Nanobody swaps against a Methanothrix ThiamineS protein

The target is a ThiamineS protein from Methanothrix, or possibly one domain of it, and the binder is a 126-residue nanobody.

Target sequence: MISVSVRIFAGVESERQLVLPEGTSYYEILDLLGINPETVAITRDGVPVPFNDLVLPGEIEIIRVVSAG

Starting nanobody: QVQLVESGGGLVQAGDSLRLSCAASGRISSNAAVAWFRQAPGKEREFVAAIHWRRGIEYYADSVRGRFTISKDNAKNTVNLRMNSLKSEDTAIYYCAAEKERKGPFGDDEEQYDYWGQGTQVTVSS

Predicted structure:
Amino acid sequence: MISVSVRIFAGVESERQLVLPEGTSYYEILDLLGINPETVAITRDGVPVPFNDLVLPGEIEIIRVVSAG
Amino acid sequence: QVQLVESGGGLVQAGDSLRLSCAASGRISSNAAVAWFRQAPGKEREFVAAIHWRRGIEYYADSVRGRFTISKDNAKNTVNLRMNSLKSEDTAIYYCAAEKERKGPFGDDEEQYDYWGQGTQVTVSS
């Protein structure tokens, strides 16, 4: 099990502390939170992470992005 | 069609540990959450912890993080709450709750939970 702090910046800042089995992907976090992956980016230590990556312990931010044509 | 029965409550002293159990009679959907909520006298019911039935992902309220551990046993159809380092502020009726199916984000919104137990009293004295 690994501990992850998820900060969500969707107008109003929120935070959620999750404990995950090893092998959990960032896609799974978005699915659990009901967040459309096309509408956000995830950063860890300020660096974007691919949604297919396995989640590492620590803090991540989920940031709403504007889809530009 | 799911009935939930909590057990394990009682009177303990501050600093003690206690283990609550929630037995389900019926199938819990694989995508559903099972959670513990609590209600102290004169207060609104508040979220304690949740676990995703299939994935085993756990979510904790800040007030209990590091002290309480939620766990599940799919074979026994049970969810447990181990409560360590109990404080007087943990005194409450503890309710087990389960979603029929996920309606929104995994987490702390009690309106998403369809099945509720009768509750078990935990009293922490100094």
């Amino acid at each position: 099990m690994i501990s992850v702090s998820v900060r969500i910046f969707a107008g109003v800042e929120s935070e959620r502390q999750l404990v995950l089995p090893e092998g959990t992907s960032y896609y799974e976090i978005l699915d659990l939170l009901g967040i459309n992956p096309e509408t956000v980016a995830i950063t860890r230590d300020g660096v974007p992470v691919p949604f297919n990556d396995l989640v590492l312990p620590g803090e991540i931010e989920i940031i709403r992005v504007v889809s530009a044509g | 069609q799911v009935q939930l029965v909590e057990s394990g409550g009682g009177l303990v002293q501050a600093g003690d540990s206690l283990r609550l159990s929630c037995a389900a009679s019926g199938r819990i959907s694989s995508n559903a959450a099972v959670a513990w909520f609590r209600q102290a006298p004169g207060k609104e019911r508040e979220f304690v912890a949740a676990i995703h039935w299939r994935r085993g992902i756990e979510y904790y309220a800040d007030s209990v993080r590091g002290r309480f551990t939620i766990s599940k046993d799919n074979a026994k159809n049970t969810v447990n709450l181990r409560m360590n380092s109990l404080k007087s502020e943990d005194t409450a009726i503890y309710y087990c709750a389960a979603e029929k199916e996920r309606k929104g984000p995994f987490g702390d919104d009690e309106e998403q939970y369809d099945y509720w137990g009768q509750g078990t009293q935990v009293t922490v004295s100094s």

The site spans a target strand from Arg16 to Leu20, helical Glu28, Asp31, Leu32 and Leu33, and loop residues Met1 and Pro21. Numbering runs sequentially along each chain, not by an antibody scheme.

All structures and effects on binding here are a computer model's judgments, not measurements. Each trial makes swaps in the parent, the best nanobody so far, and is compared with it.

Trial 1. Q: Weaker or stronger: the binder with Glu58 to Leu? A: Stronger, by prediction. This CDR2 position keeps its packing on target Met1 and Val19 and its backbone hydrogen bond with Val19. Leucine probably suits those greasy neighbours better than a charged glutamate. Binder Arg65, in the framework, also gains a hydrogen bond to target Gln17. Leu58 joins the parent.

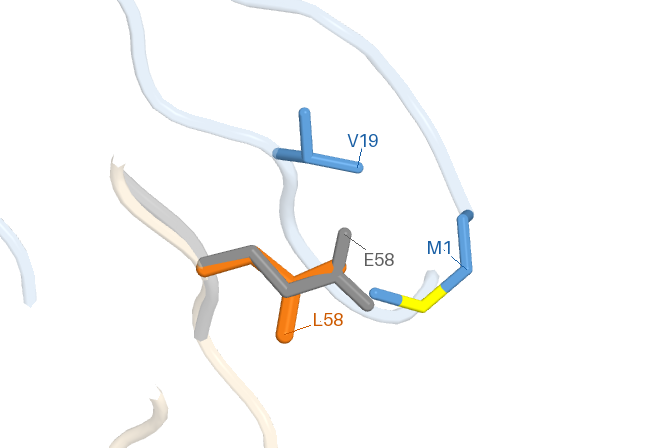
Glu58 to Leu beside target Met1 and Val19, with the old side chain gray, the new one orange and target residues blue. These views use one predicted model apiece and draw its polar contacts as dashes; the text goes by what most predictions agree on, which may be fewer bonds.

Trial 2. Q: After Ile57 to Val, does the binder attach better than before? A: Yes, it is predicted to attach better. Isoleucine in this CDR2 position rests on target Leu20 and Leu32; valine touches both and adds Leu18. Binder Arg55 also comes to lie against Leu32, so the smaller residue may let the loop settle closer. Val57 is kept.

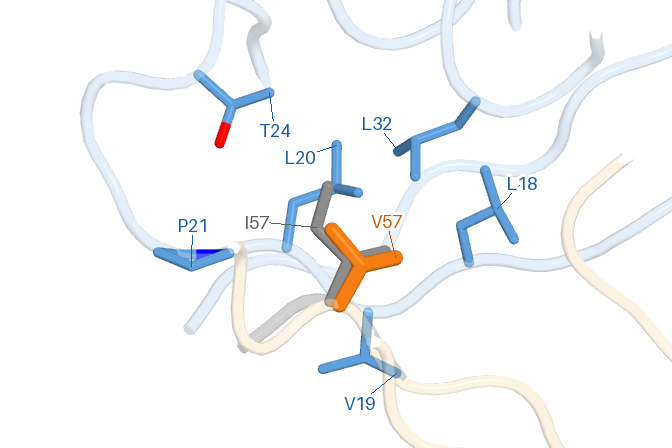
Ile57 to Val near target Leu18, Leu20 and Leu32.

Trial 3. Q: Does the Tyr59 to Trp variant lose affinity? A: Yes, much of the predicted affinity is lost. Tyrosine, in CDR2, lies against target Arg16 and Leu18. Tryptophan adds Gln17, but binder Arg65 loses its hydrogen bond to that residue. The larger ring may crowd the strand. The parent stands.

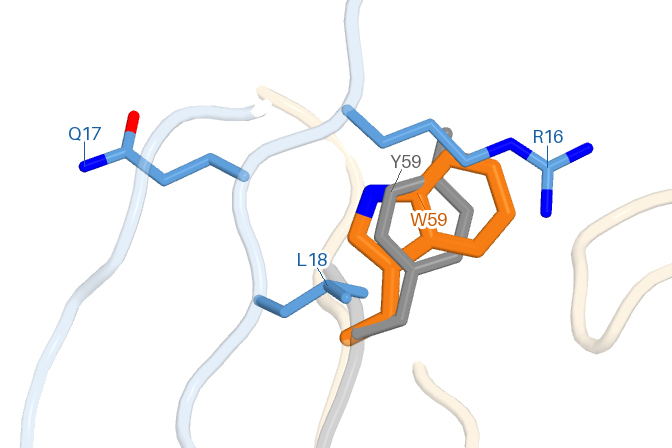
Tyr59 to Trp along target Arg16, Gln17 and Leu18.

Trial 4. Q: Should Tyr59 to Glu with Phe106 to Ser be considered a gain-of-binding variant? A: No, modelled binding falls sharply, and no reliable pose emerges. In the parent, Phe106 of CDR3 covers target Leu18 and Leu32 while its backbone hydrogen-bonds to Arg16 and Leu32. Removing both aromatic rings plausibly strips away hydrophobic packing, though the blame cannot be divided. Both swaps are dropped.

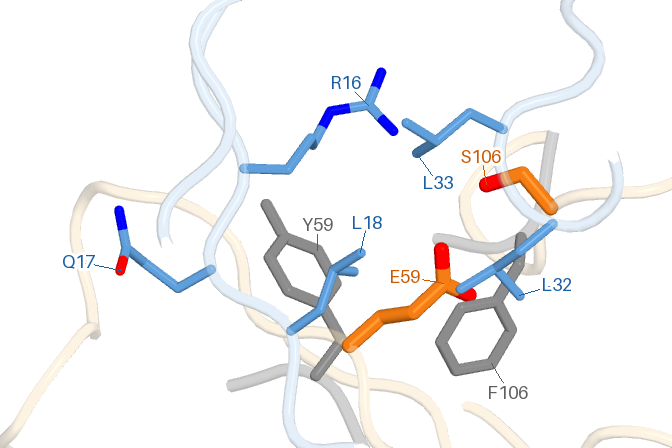
Tyr59 to Glu and Phe106 to Ser near target Arg16, Leu18 and Leu32.

Trial 5. Q: Weaker or stronger: the binder with Tyr59 to Asp? A: Neither, as computed. Aspartate replaces the ring's packing on target Arg16 with a salt bridge and still touches Leu18. The charge pair seems to make up for the lost ring and no more. The parent keeps Tyr59.

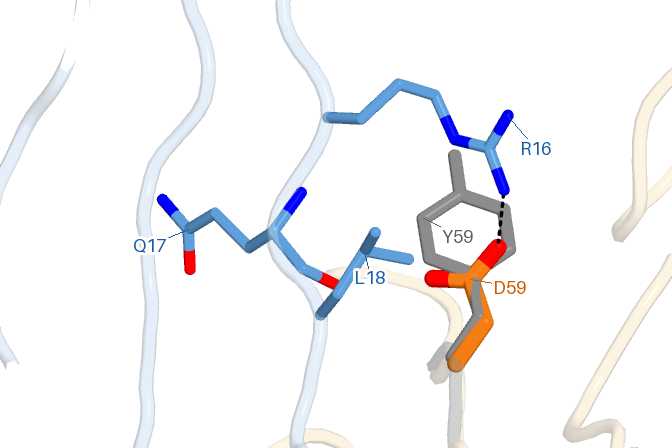
Tyr59 to Asp beside target Arg16 and Leu18.

Trial 6. Q: After Arg55 to Gln and Leu58 to Asp, does the binder attach better? A: No, it is expected to attach far less well, and its placement is uncertain. The parent's Arg55, in CDR2, forms salt bridges with target Glu28 and Asp31, which neutral glutamine cannot do. Aspartate at 58 would return a charge to the greasy Met1 and Val19 patch. Either could hurt, and neither is kept.

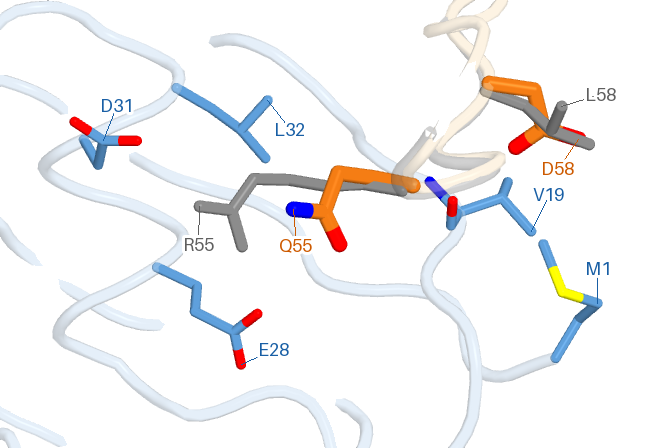
Arg55 to Gln and Leu58 to Asp, laid onto the parent's pose, near target Met1, Val19, Glu28 and Asp31.

Trial 7. Q: Does the variant with Arg55 to Tyr and Val57 to Ala lose affinity? A: No, it gains predicted affinity. Tyr55 gives up the salt bridges but lies across target Glu28, Asp31 and Leu32 and hydrogen-bonds to Asp31. Ala57 keeps only Leu32, releasing Leu18 and Leu20. Binder Tyr59 picks up target Gln17, while binder Arg65 loses its hydrogen bond there. A broad ring with a small neighbour may fit the helix well, but the credit belongs to the pair. Both enter the parent.

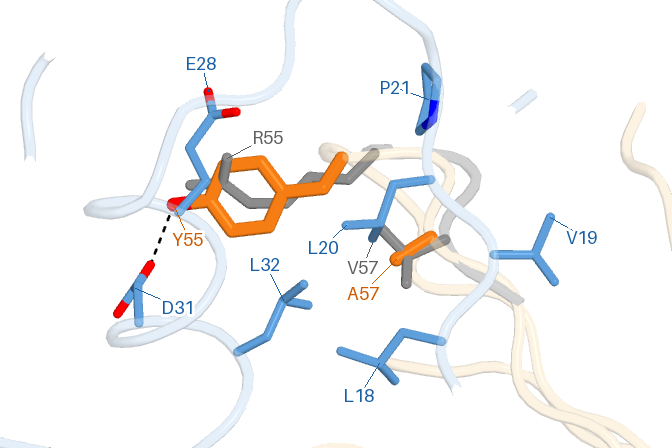
Arg55 to Tyr and Val57 to Ala by target Leu18, Leu20, Glu28, Asp31 and Leu32.

Trial 8. Q: In this parent, should Tyr59 to Asp be considered a gain-of-binding swap? A: Yes, it gains binding in the model. Packing on target Arg16, Gln17 and Leu18 gives way to a salt bridge with Arg16, and binder Arg102 in CDR3 loses a hydrogen bond to the target's Leu32 backbone. This swap is neutral in trial 5, so its value apparently depends on the residues now at 55 and 57. Asp59 is carried forward.

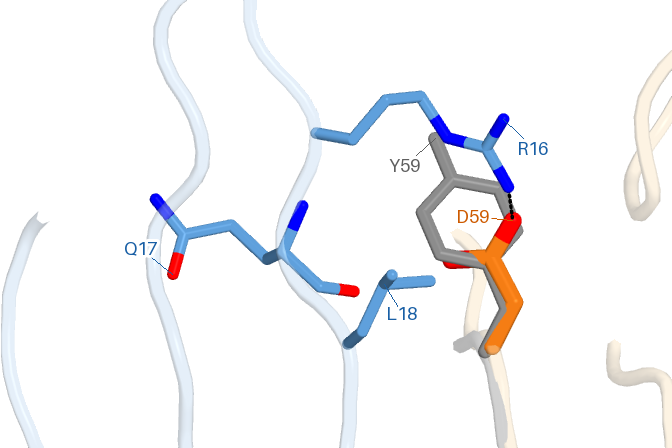
Tyr59 to Asp in the updated parent, facing target Arg16, Gln17 and Leu18.

Trial 9. Q: Weaker or stronger: the binder with Gly56 to Asp? A: Neither, by prediction. Both residues only graze target Met1, Val19 and Pro21, so the added charge at this CDR2 position seems to find no partner. Gly56 stays.

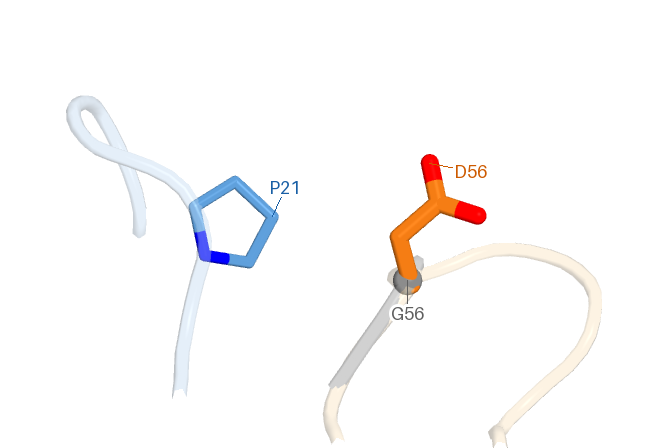
Gly56 to Asp near target Pro21.

Trial 10. Q: After Gly56 to Tyr, does the binder attach better? A: No, it is computed to attach less well. Tyrosine turns a glancing contact with target Pro21 into real packing, which does not explain the loss. Since aspartate is tolerated, bulk is a likelier cause than the loss of glycine itself. The swap is discarded.

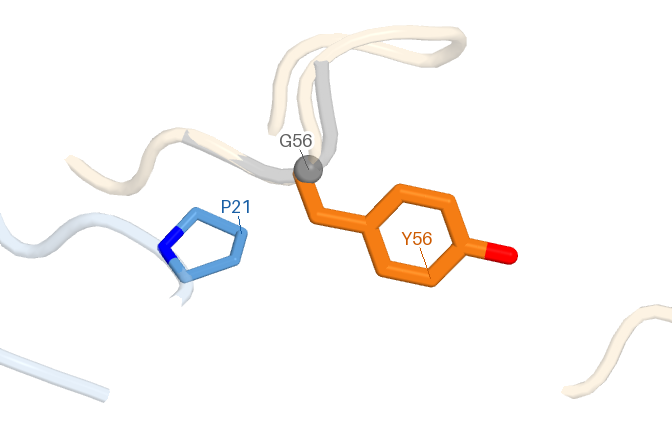
Gly56 to Tyr against target Pro21.

Trial 11. Q: Does the Pro105 to Leu variant lose affinity? A: Yes, the predicted loss is large. Both residues sit against target Leu33, so the contacts offer no explanation. Proline's ring restricts the backbone and may hold CDR3 in shape for neighbouring Phe106. The parent keeps Pro105.

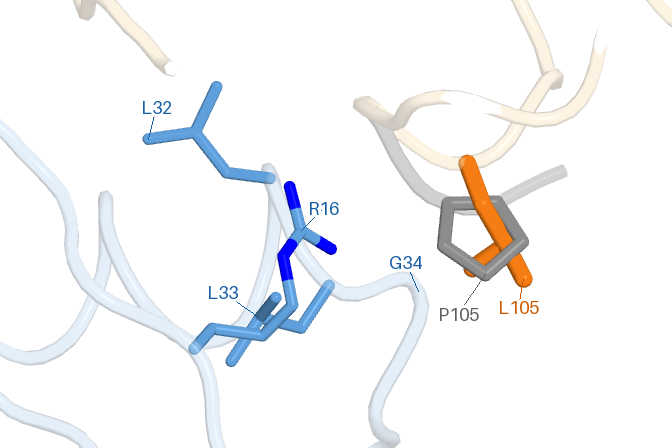
Pro105 to Leu near target Leu32 and Leu33.

Trial 12. Q: Should Asp59 to Ile be considered a gain-of-binding swap? A: No, it loses modelled binding. Isoleucine touches target Leu18, and binder Arg102 regains its hydrogen bond to the Leu32 backbone, but the salt bridge with Arg16 disappears. In this parent, the charge pair appears to be worth more. Asp59 remains.

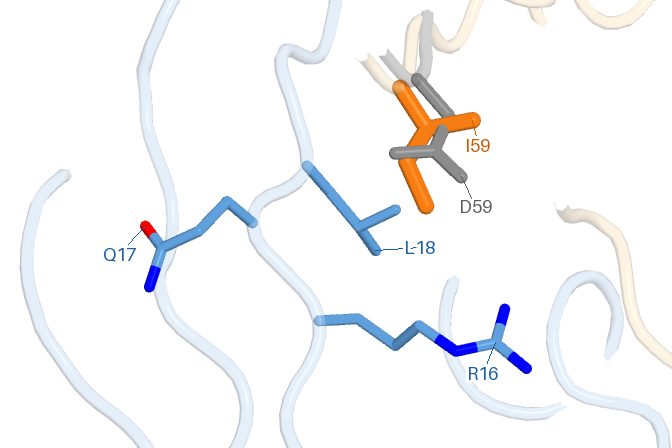
Asp59 to Ile beside target Arg16 and Leu18.

Trial 13. Q: Weaker or stronger: the binder with Tyr55 to Phe and Gly107 to Ile? A: Much weaker, by prediction, with no dependable pose. Phenylalanine lacks the hydroxyl for hydrogen bonding to target Asp31. Gly107 only brushes target Arg16, but a branched residue there could distort CDR3. The two effects cannot be separated, and the parent is unchanged.

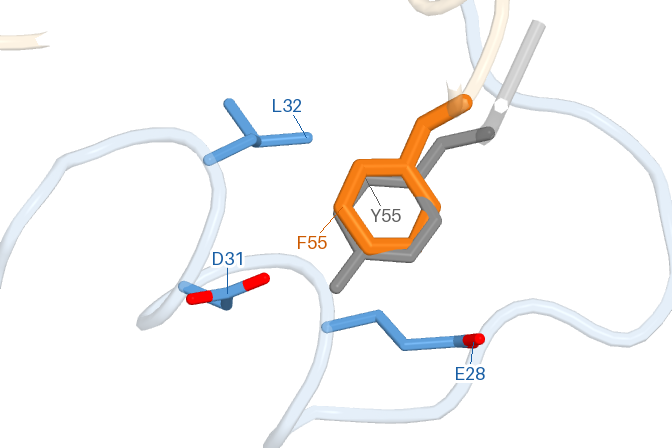
Tyr55 to Phe near target Glu28, Asp31 and Leu32.

Trial 14. Q: After Asn31 to Gln and Asp59 to Tyr, does the binder attach better? A: No, it is expected to attach less well. Binder Asn31, in CDR1, scarcely reaches target Asp31, and glutamine makes no lasting contact. Tyr59 rests on target Arg16 and Gln17 without the salt bridge. Undoing trial 8 could account for the loss, though Gln31 may contribute. Neither swap is kept.

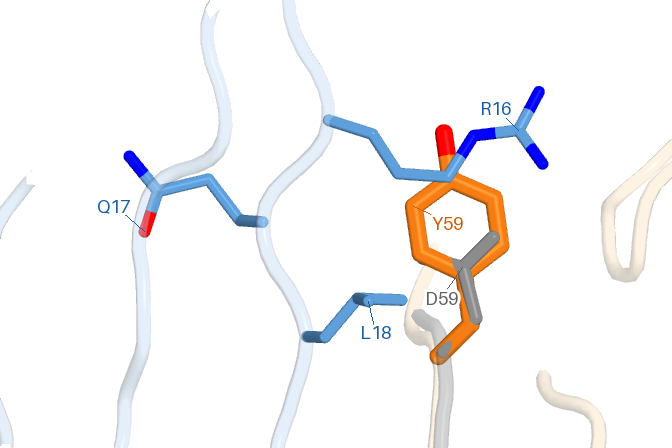
Asp59 to Tyr along target Arg16 and Gln17.

Trial 15. Q: Does the variant with Tyr55 to Thr and Ala57 to Val lose affinity? A: Yes, computed affinity drops steeply. Threonine only skims target Pro21, Glu28 and Leu32 and has no hydrogen bond to Asp31. Val57 adds Leu20 to its Leu32 contact, while binder Arg65 leaves target Gln17. Valine serves well in trial 2, so losing the tyrosine is the likelier cause, though it is not isolated. The parent stands.

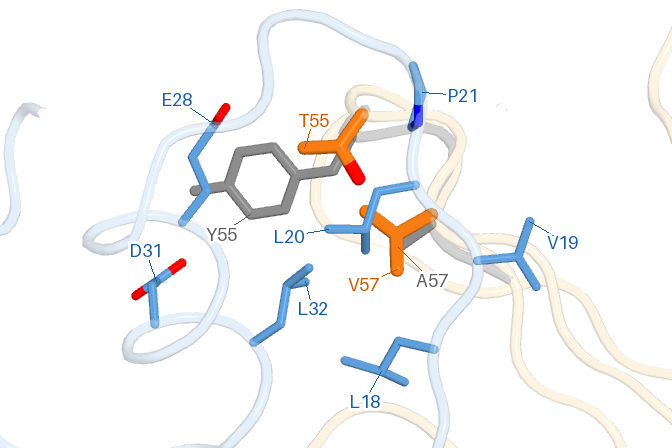
Tyr55 to Thr and Ala57 to Val near target Leu20, Glu28, Asp31 and Leu32.

Trial 16. Q: Should Pro105 to Met be considered a gain-of-binding swap? A: No, it loses predicted binding, though less than with leucine. Methionine keeps target Leu33 and also reaches Arg16. A second hydrophobic replacement falling short supports the idea that proline matters for loop shape. Pro105 stays.

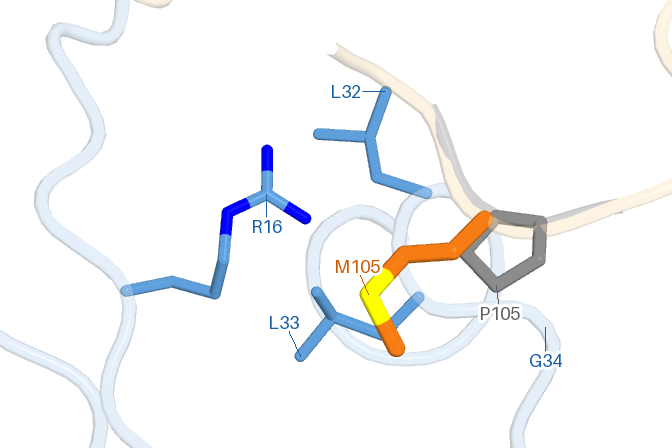
Pro105 to Met near target Arg16 and Leu33.

Trial 17. Q: Weaker or stronger: the binder with Phe106 to His? A: Far weaker, as modelled. Histidine loses the packing on target Leu18 and Leu32 and both backbone hydrogen bonds, and only grazes Ser14. Binder Arg102 shifts from target Asp31 toward Leu32, Leu33 and Gly34. The polar ring seems a poor match for the leucines, unseating CDR3. Phe106 is retained.

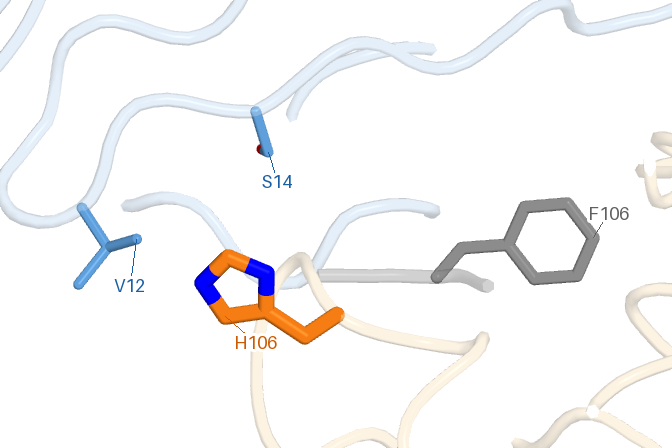
Phe106 to His, with the old binder laid onto the new pose, near target Val12 and Ser14.

Trial 18. Q: After Asp59 to Asn and Phe106 to Leu, does the binder attach better? A: No, it is predicted to attach much less well, with no trustworthy pose. Asparagine lacks the charge to pair with target Arg16, and leucine may cover target Leu18 and Leu32 less fully than a flat ring. Their shares are unknown, and both are dropped.

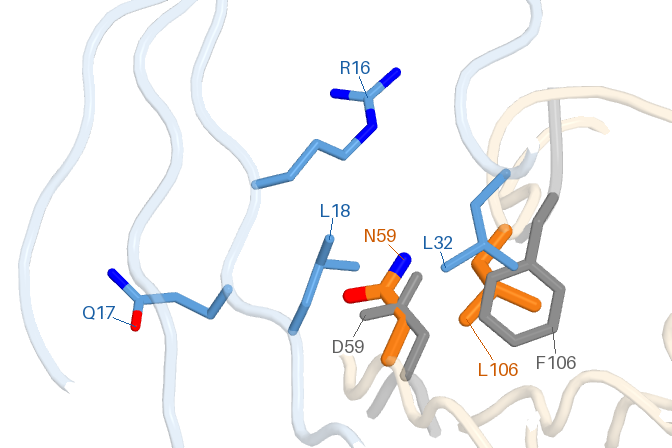
Asp59 to Asn and Phe106 to Leu near target Arg16, Leu18 and Leu32.

The best design comes from trial 8 and carries Arg55 to Tyr, Ile57 to Ala, Glu58 to Leu and Tyr59 to Asp. It is predicted to bind far better than the start, with a confidently modelled interface.

Final nanobody: QVQLVESGGGLVQAGDSLRLSCAASGRISSNAAVAWFRQAPGKEREFVAAIHWRYGALDYADSVRGRFTISKDNAKNTVNLRMNSLKSEDTAIYYCAAEKERKGPFGDDEEQYDYWGQGTQVTVSS

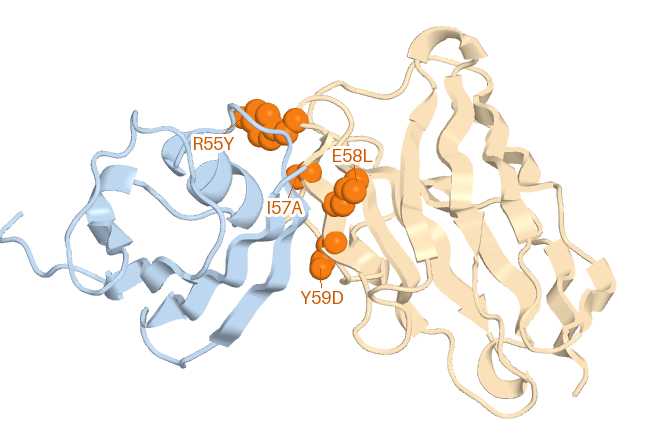
The final complex, with the target pale blue, the binder pale orange and side chains that differ from the start as orange spheres.

The predictions favor a binder that covers the target's leucines and meets the nearby charges with polar partners. In CDR2, that means tyrosine at 55 against the helix and Asp31, paired with a small residue at 57. Position 58 suits a hydrophobic side chain on Met1 and Val19, and in this setting 59 suits aspartate facing Arg16.

In CDR3, they favor proline at 105 on Leu33 and phenylalanine at 106 on Leu18 and Leu32. Binder His52 on Leu32, Arg65 on Gln17 and Arg102 on Asp31 complete the interface but are never swapped. The predictions argue against tyrosine at 56, tryptophan or isoleucine at 59, and replacing Pro105 or Phe106, even where a swap adds a contact.